The target is a bacterial lipoyl-binding domain-containing protein. Its site, a patch of short strands and adjoining loops, mixes charged and hydrophobic side chains, and the binder is an antibody Fv.

Target sequence: MATEVLLPKLGFSMVEGELAEWLVADGATVEAGAPLFTMESDKSTNEIESPASGTLRILINAGETHPVGTVLGVIG

Starting design: VH: EVQLVQSGAEVKKPGASVKVSCKASGYTFTSSAFYWVRQAPGQGLEWIGEIAPADGTANFNEKFKSRATLTVDTSTSTAYLELSSLRSEDTAVYYCARGISEGYWGQGTLVTVSS VL: DIQMTQSPSSLSASVGDRVTITCKASQNIKKVLAWFQQKPGKAPKGLIRSVSILNSGVPSRFSGSGSGTDFTLTISSLQPEDFATYYCQQAYGFPITFGQGTKVEIK

The two are predicted to dock like this:
């Protein structure tokens, strides 16, 4: 079963955020809790941890702003 | 600009092997996985497998796992698919792609298997 | 394996028509679904990723919707250059699988 990588809600009123950088390459393995990507919202940069261990499939490349809840990738 | 340039068409006899190359340019080679897909004449798309240049992780469609080998050469920014024990039903256009959902595909390599 | 079933297998439509293609997954794939366009003799081209996100350079007349098992690609006003075969693809499970394709012919 795969795990979705979602763009998180980091602030109470946040409705979108920028996927700034993937910290794990597409197709590479990652461990749960390891740094996975960075996002920018409201003048802050946040490092987001991987929700699971497995192989990352990137669906959305960095550099654009997306709504909270957007599926950015899958770990399986 | 992202480009994937594949090796030329191949004609093989049953039982032989083929090795298709896919040379990438226009991006950081290790940033994306390579996906291999084939299409038999007049048919749909079939995923063969994937390989990550960053750490060498490879995953295969079970149908091909015993006959397919995926490799990368980071010094030449080239990915390879080798398929052994060829049969006539392996006749297809073989594509490499960068990123599974993106529109960056190689031009395709026709592999014809006939006696 | 997760089976992807497209409907219809083929259709004919006139320029300007609204065209809808459906894709059904044999199990829940969340929103990990993409749509591809393939013209004769060419490699496939990605249109939509994650159900509804248009790839760069794809005209806004293309849209996608759905989640879980039922998904739809819509072309709001068919153009002559949209003659092609369309495939859905799931990348939620292993192996990655495609629908059988839908051929769109322009009258």
């Amino acid at each position: 079963m795969a795990t979705e990588v979602l763009l998180p809600k980091l602030g109470f009123s946040m409705v979108e955020g920028e996927l700034a950088e993937w910290l794990v390459a597409d197709g590479a393995t990652v461990e749960a809790g390891a740094p996975l990507f960075t996002m920018e919202s409201d003048k802050s940069t946040n490092e987001i941890e991987s929700p699971a261990s497995g192989t990352l499939r990137i669906l959305i490349n960095a550099g654009e702003t997306h709504p909270v809840g957007t599926v950015l990738g899958v770990i399986g | 600009e992202v480009q994937l340039v594949q090796s030329g068409a191949e004609v093989k006899k049953p039982g032989a092997s083929v090795k298709v190359s896919c040379k990438a340019s226009g991006y950081t080679f290790t940033s994306s996985a390579f996906y291999w897909v084939r299409q038999a004449p007049g048919q749909g798309l079939e995923w063969i497998g994937e390989i990550a240049p960053a750490d060498g992780t490879a995953n295969f469609n079970e149908k091909f796992k015993s006959r397919a080998t995926l490799t990368v050469d980071t010094s030449t920014s080239t990915a390879y698919l080798e398929l052994s024990s060829l049969r006539s039903e392996d006749t297809a256009v073989y594509y490499c792609a960068r990123g599974i959902s993106e529109g960056y595909w190689g031009q395709g390599t026709l592999v014809t298997v006939s006696s | 394996d997760i089976q992807m079933t497209q409907s219809p297998s083929s259709l004919s439509a006139s320029v300007g028509d609204r065209v809808t293609i459906t894709c059904k997954a044999s199990q829940n794939i969340k929103k990990v679904l993409a749509w591809f366009q393939q013209k004769p003799g060419k490699a496939p081209k990605g249109l939509i990723r994650s159900v509804s996100i248009l790839n760069s350079g794809v005209p806004s007349r293309f849209s996608g919707s759905g989640s879980g098992t039922d998904f739809t690609l819509t072309i709001s006003s068919l153009q002559p250059e949209d003659f092609a075969t369309y495939y859905c693809q799931q990348a939620y499970g292993f192996p990655i699988t495609f629908g059988q394709g839908t051929k769109v012919e322009i009258k």

The structures are computed, so every binding effect below is a prediction rather than a measurement. Numbering is sequential along each chain. Binder residues are labelled heavy or light, and unlabelled residues are the target's.

Initially, heavy CDR1 hydrogen-bonds to D26, heavy CDR2 lies along G27 to T29, and heavy E50 forms a salt bridge with R57. The light chain also meets R57, along with A2, E4 and the hydrophobic L59, I60 and V74. Each trial mutates the incumbent, the best design so far.

## Trial 1: heavy 102, light 49

Carrying heavy E102->I + light R49->S, the binder is greatly improved in predicted binding over the start, and becomes the incumbent. Isoleucine packs against N61 where glutamate made a hydrogen bond, while serine largely withdraws from L59 and I60. Elsewhere, heavy Y35 bonds to D26, heavy S101 meets L59, and the light K31 backbone bonds to E4. Shedding two long, charged side chains may let the whole interface settle.

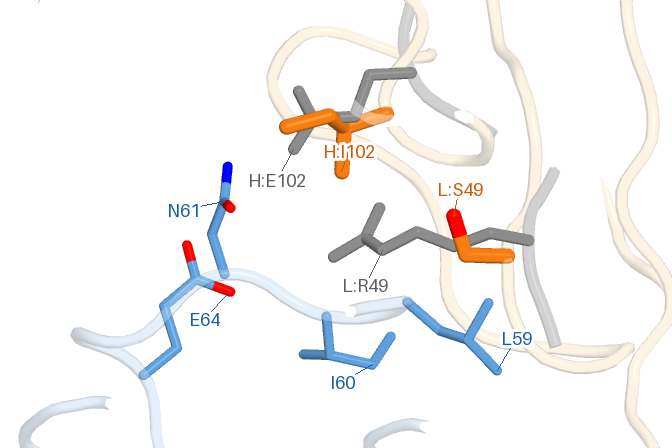
Light R49->S + heavy E102->I near L59, I60 and N61, with old side chains gray, new ones orange and target residues blue. Here and below, any dashes link polar atoms that lie close in one sampled model; the text counts only contacts that most of the models share.

## Trial 2: heavy 32 and 55

In a word, the prediction for heavy S32->D + heavy D55->G is neutral, so the incumbent stays. The new aspartate bonds to the D26 backbone, but heavy S31 and heavy A33 each lose a bond to D26. Glycine gives up A28 and T29. Either these contacts are dispensable or the mutations offset each other.

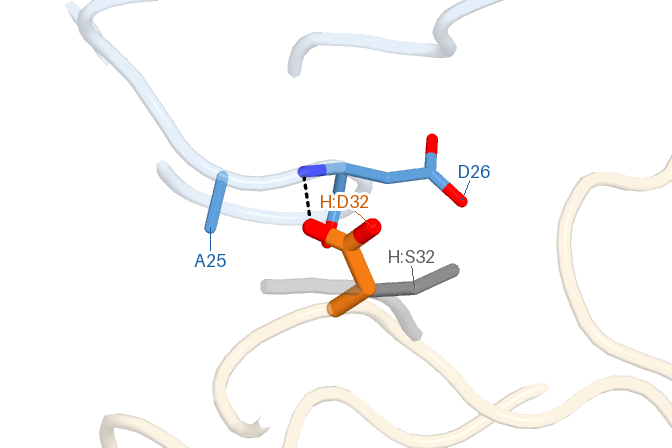
Heavy S32->D beside A25 and D26.

## Trial 3: heavy 31

The binder with heavy S31->N is expected to bind less tightly than the incumbent. Its backbone bond to D26 survives, while light K31 loses its bond to E4. The local contacts do not explain the decline.

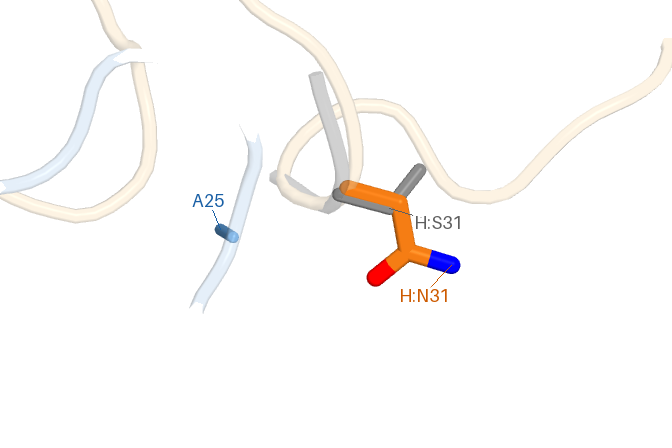
Heavy S31->N beside A25.

## Trial 4: heavy 32

In predicted binding, heavy S32->Y makes the binder inferior to the incumbent. Serine's hydrogen bond to D26 gives way to packing there and a bond to N61. Heavy T57 and light V32 slip off T29 and L59 respectively, suggesting that the bulky ring shifts the fit.

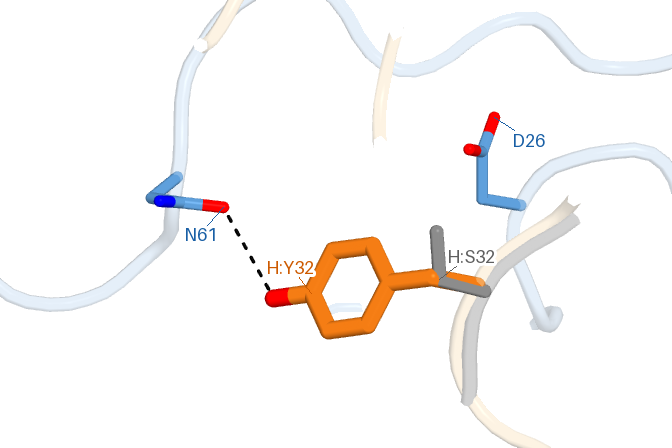
Heavy S32->Y with D26 and N61.

## Trial 5: light 96

With light I96->E, modelled binding is severely impaired relative to the incumbent. Glutamate keeps the packing against R57 and adds a salt bridge, but backbone bonds from light A91 to R57 and light K31 to E4 disappear. Heavy E50 already pairs with R57, so another acid may not repay the cost of leaving water.

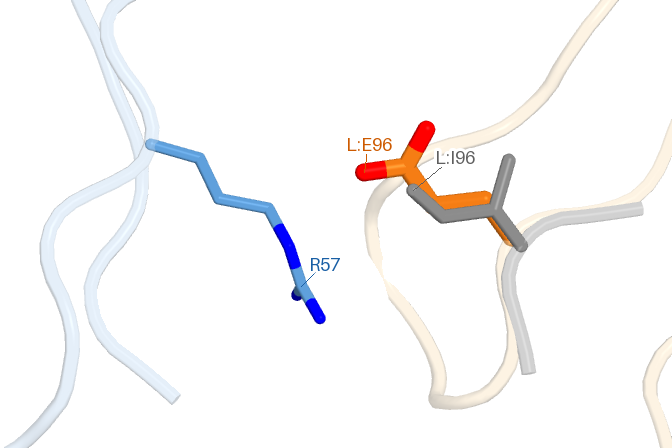
Light I96->E beside R57.

## Trial 6: light 31

Summed up briefly, the prediction for light K31->W is much worse. The backbone bond to E4 is lost, and tryptophan only grazes E4 and V71. Heavy S101 and light V32 also stop packing against L59. The ring seems to disturb its surroundings without finding a surface of its own.

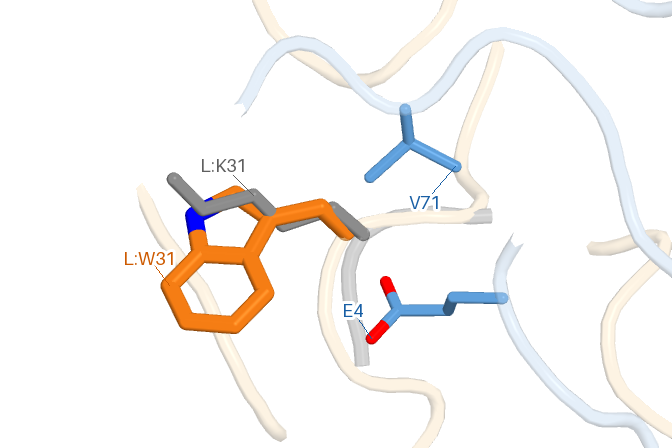
Light K31->W with E4 and V71.

## Trial 7: light 30

The binder with light K30->G is expected to bind more tightly than the incumbent, and replaces it. Lysine's packing against E4 mostly goes, but light V32 now rests on E4 and light F94 reaches G76. Glycine's small size or backbone freedom may help the light chain nestle in.

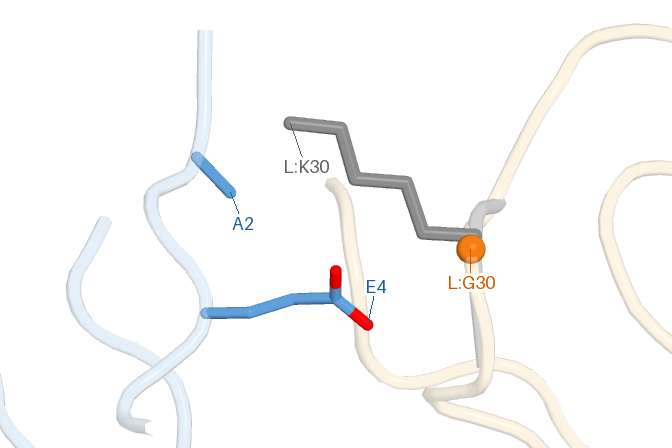
Light K30->G near A2 and E4.

## Trial 8: light 53 and 94

As for computed binding, light I53->S + light F94->V leaves the binder on par with the incumbent, which stays. The smaller side chains surrender packing against I60, R57 and G76, and light G93 loses its backbone bond to R57. These losses apparently cost little overall.

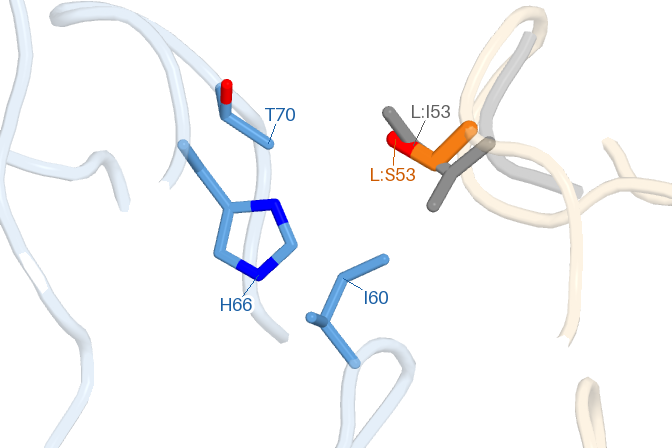
Light I53->S near I60, H66 and T70.

## Trial 9: heavy 52 and 102

Carrying heavy A52->E + heavy I102->V, the binder falls far below the incumbent in predicted binding. Glutamate lies against G27 as alanine did, while the shorter valine loses firm contact with N61. Negative charge near D26 could be unfavorable, but the two effects cannot be separated.

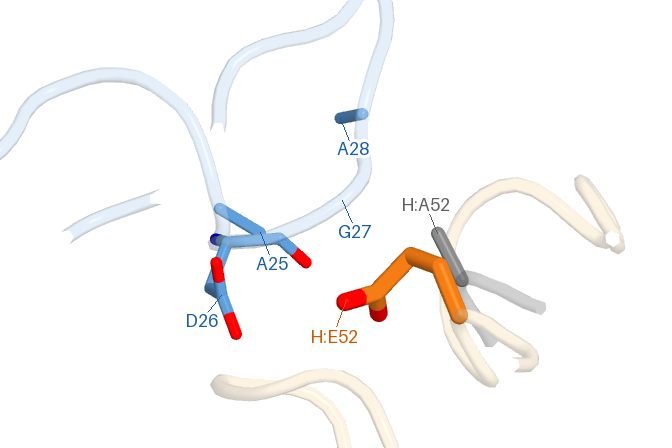
Heavy A52->E near A25, D26, G27 and A28.

## Trial 10: light 53 and 92

The short verdict on light I53->L + light Y92->L is much worse predicted binding. Both leucines keep the old packing and extend it, to T70 and V74 respectively. However, tyrosine's hydrogen bond to the A2 backbone goes, and light F94 leaves G76. Extra hydrophobic contact evidently does not ensure a better fit.

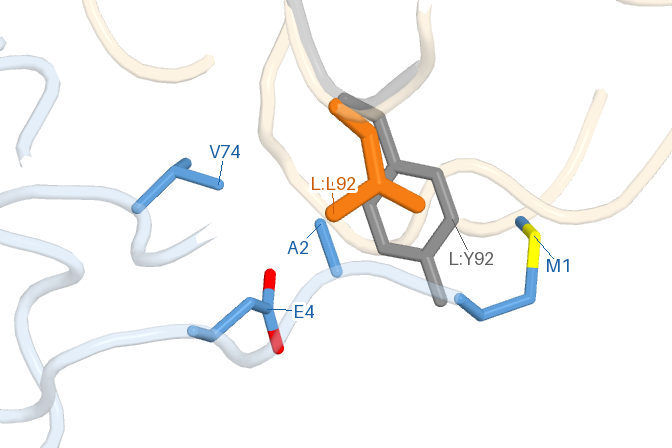
Light Y92->L near A2, E4 and V74.

## Trial 11: heavy 59

The binder with heavy N59->R is predicted to bind about as tightly as the incumbent, which is retained. Arginine packs against T55, which asparagine only brushed, but brings positive charge near R57, and light F94 loses its packing. Gain and penalty may cancel.

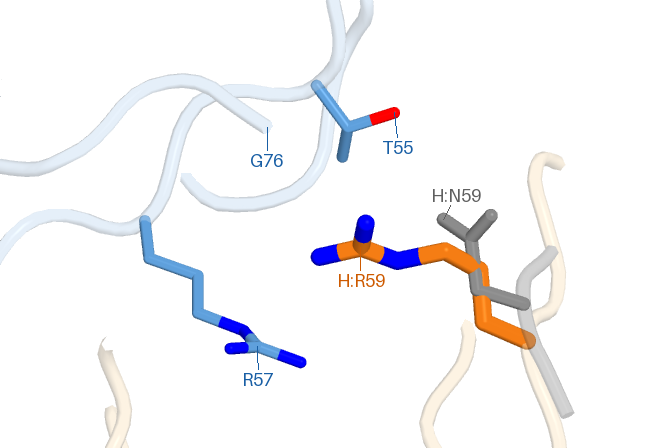
Heavy N59->R with T55, R57 and G76.

## Trial 12: heavy 102, light 92

In modelled binding, heavy I102->K + light Y92->S puts the binder level with the incumbent, and neither mutation is kept. Lysine only skims N61, while serine replaces tyrosine's contacts with a backbone-to-backbone bond to A2. Heavy E50 gains packing against R57 as light A91 and light G93 release it, perhaps an even exchange.

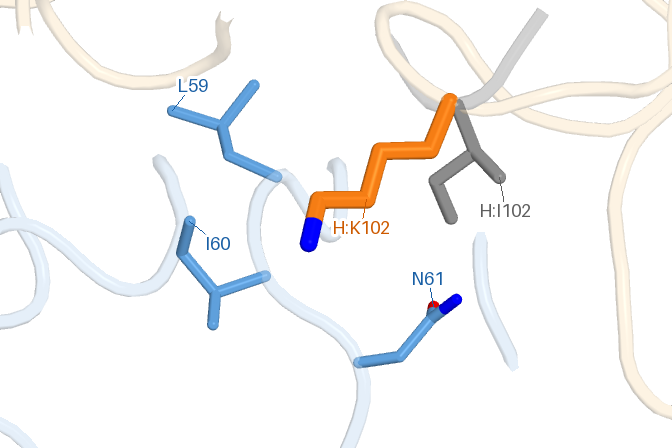
Heavy I102->K near L59, I60 and N61.

## Trial 13: light 30 and 49

With light G30->D + light S49->A, predicted binding is impaired relative to the incumbent. Alanine, like serine, hardly reaches L59 and I60. Aspartate presses against the similarly charged E4, and light V32 loses its contact there. Repulsion is the likelier cause, although neither mutation is tested alone.

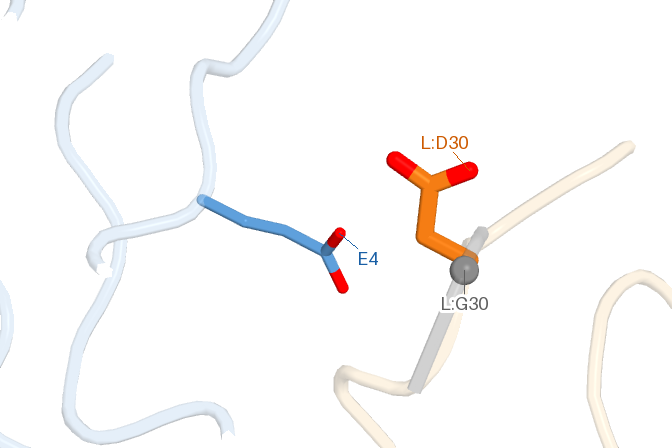
Light G30->D beside E4.

## Trial 14: heavy 32

Put briefly, the computed outcome of heavy S32->Q is far worse. Glutamine loses serine's hydrogen bond to D26 and makes only glancing contact with D26 and N61. Although polar, it is probably too long to reproduce that bond's geometry.

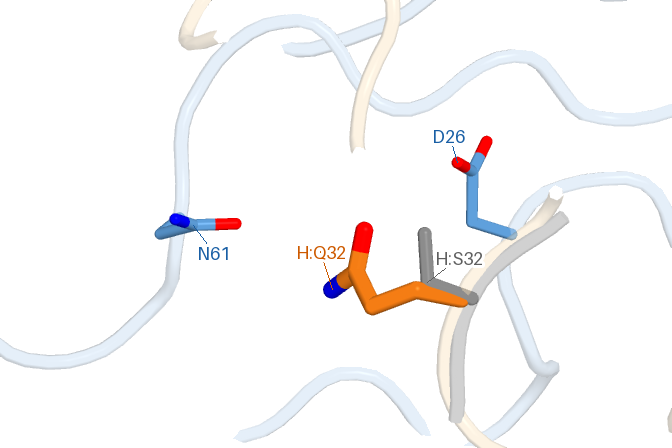
Heavy S32->Q with D26 and N61.

## Trial 15: heavy 102, light 92

The binder with heavy I102->H + light Y92->W is expected to hold the target about as well as the incumbent, which stays. Histidine adds hydrogen bonds to N61 and the L59 backbone. Tryptophan covers A2 and E4 but loses tyrosine's bond, and light V32 leaves E4. The new contacts may merely compensate for the lost ones.

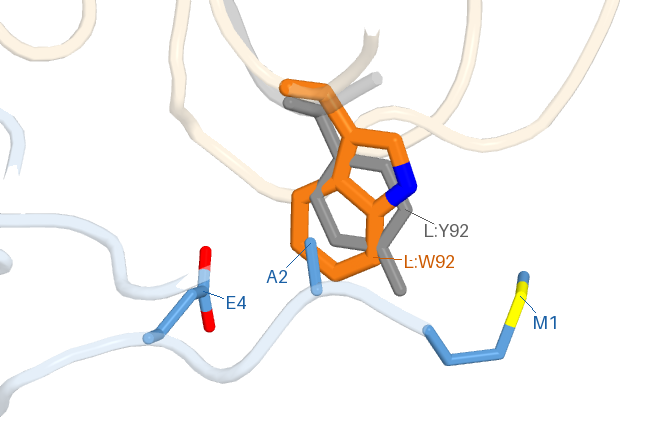
Light Y92->W near M1, A2 and E4.

## Trial 16: light 32 and 91

In predicted binding, light V32->Q + light A91->Q makes the binder far inferior to the incumbent. Beforehand, valine packs against E4, L59 and V74, and the alanine backbone bonds to R57. The variant cannot be placed reliably on the target, so its contacts are unknown. Larger polar side chains plausibly crowd this partly hydrophobic patch.

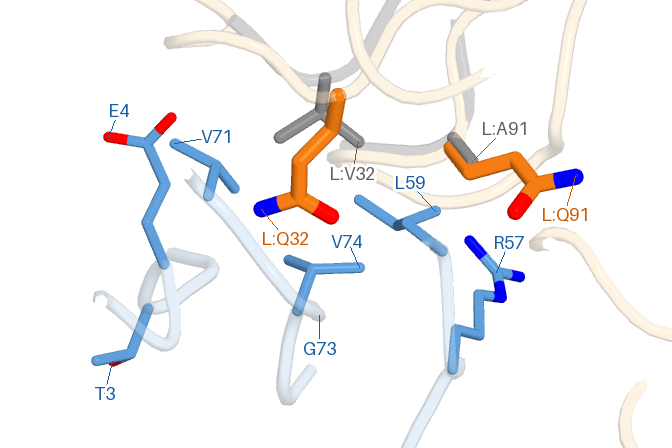
Light V32->Q + light A91->Q, laid onto the incumbent's pose, near E4, R57, L59 and V74.

## Trial 17: heavy 32, light 49

Carrying heavy S32->Y + light S49->R, the binder is badly impaired in modelled binding compared with the incumbent. Tyrosine again forfeits the bond to D26. Arginine regains its original contacts with L59 and I60, while light I53 comes off I60. Tyrosine alone did less harm in trial 4, hinting that arginine adds a penalty, though the incumbent has since changed.

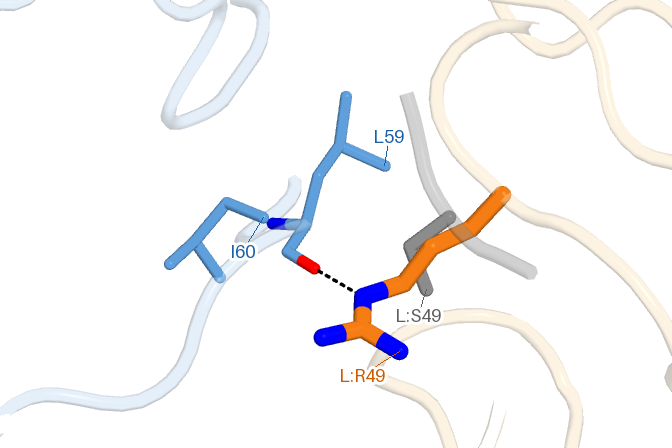
Light S49->R beside L59 and I60.

## Trial 18: heavy 100, light 94

In a word, the prediction for heavy I100->V + light F94->L is better, and this variant becomes the incumbent. Valine, like isoleucine, touches the target only lightly. Leucine keeps phenylalanine's packing against R57 but not G76, and light A91, light G93 and light I96 lose contacts with R57. The contacts do not account for the gain.

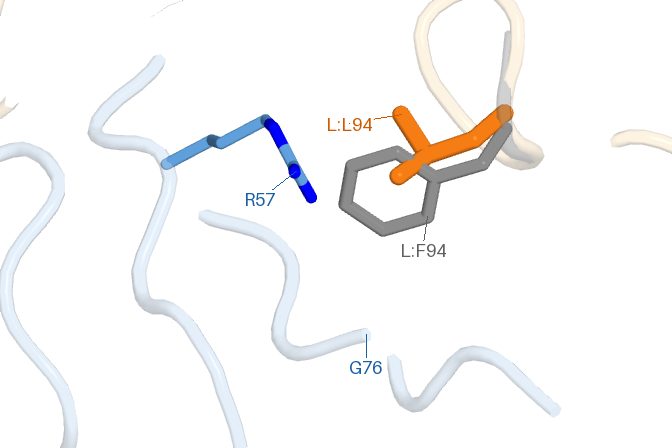
Light F94->L with R57 and G76.

## The resulting design

The trial 18 variant is the best overall, with a confidently modelled interface and far better predicted binding than the start. It carries heavy I100->V + heavy E102->I + light K30->G + light R49->S + light F94->L.

Final design: VH: EVQLVQSGAEVKKPGASVKVSCKASGYTFTSSAFYWVRQAPGQGLEWIGEIAPADGTANFNEKFKSRATLTVDTSTSTAYLELSSLRSEDTAVYYCARGVSIGYWGQGTLVTVSS VL: DIQMTQSPSSLSASVGDRVTITCKASQNIGKVLAWFQQKPGKAPKGLISSVSILNSGVPSRFSGSGSGTDFTLTISSLQPEDFATYYCQQAYGLPITFGQGTKVEIK

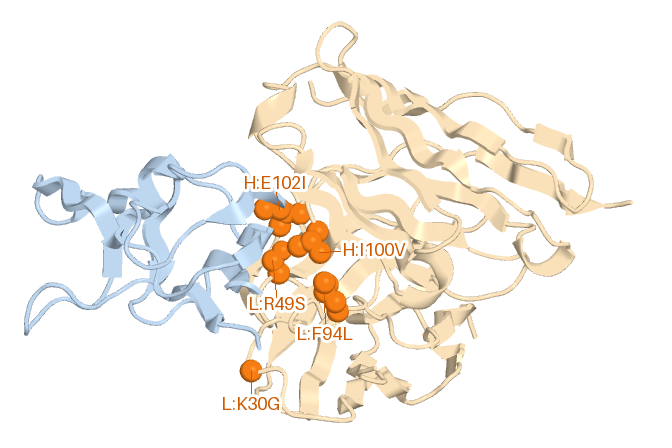
The whole final complex, with the target pale blue, the binder pale orange and side chains that differ from the start as orange spheres.

## What this target wants

The predictions favor small residues around D26 and G27: serine at heavy 32 for its hydrogen bond, backbone bonds from heavy S31 and heavy A33, and probably alanine at heavy 52. They favor a single acidic partner for R57, heavy E50, with hydrophobic residues at light 94 and light 96. Light V32 and light I53 supply nonpolar packing against L59, V74 and I60, while light K31 and light Y92 hold E4 and A2. Glycine is preferred at light 30. Serine at light 49 with isoleucine at heavy 102, and valine at heavy 100 with leucine at light 94, are each supported as a pair.

The predictions argue against long or bulky residues at heavy 32, asparagine at heavy 31, tryptophan at light 31 and glutamate at light 96. Paired mutations also caution against new acids facing E4 or D26, arginine at light 49, and glutamines at light 32 and light 91. Throughout, the fit of the whole interface appears to matter more than any single added contact.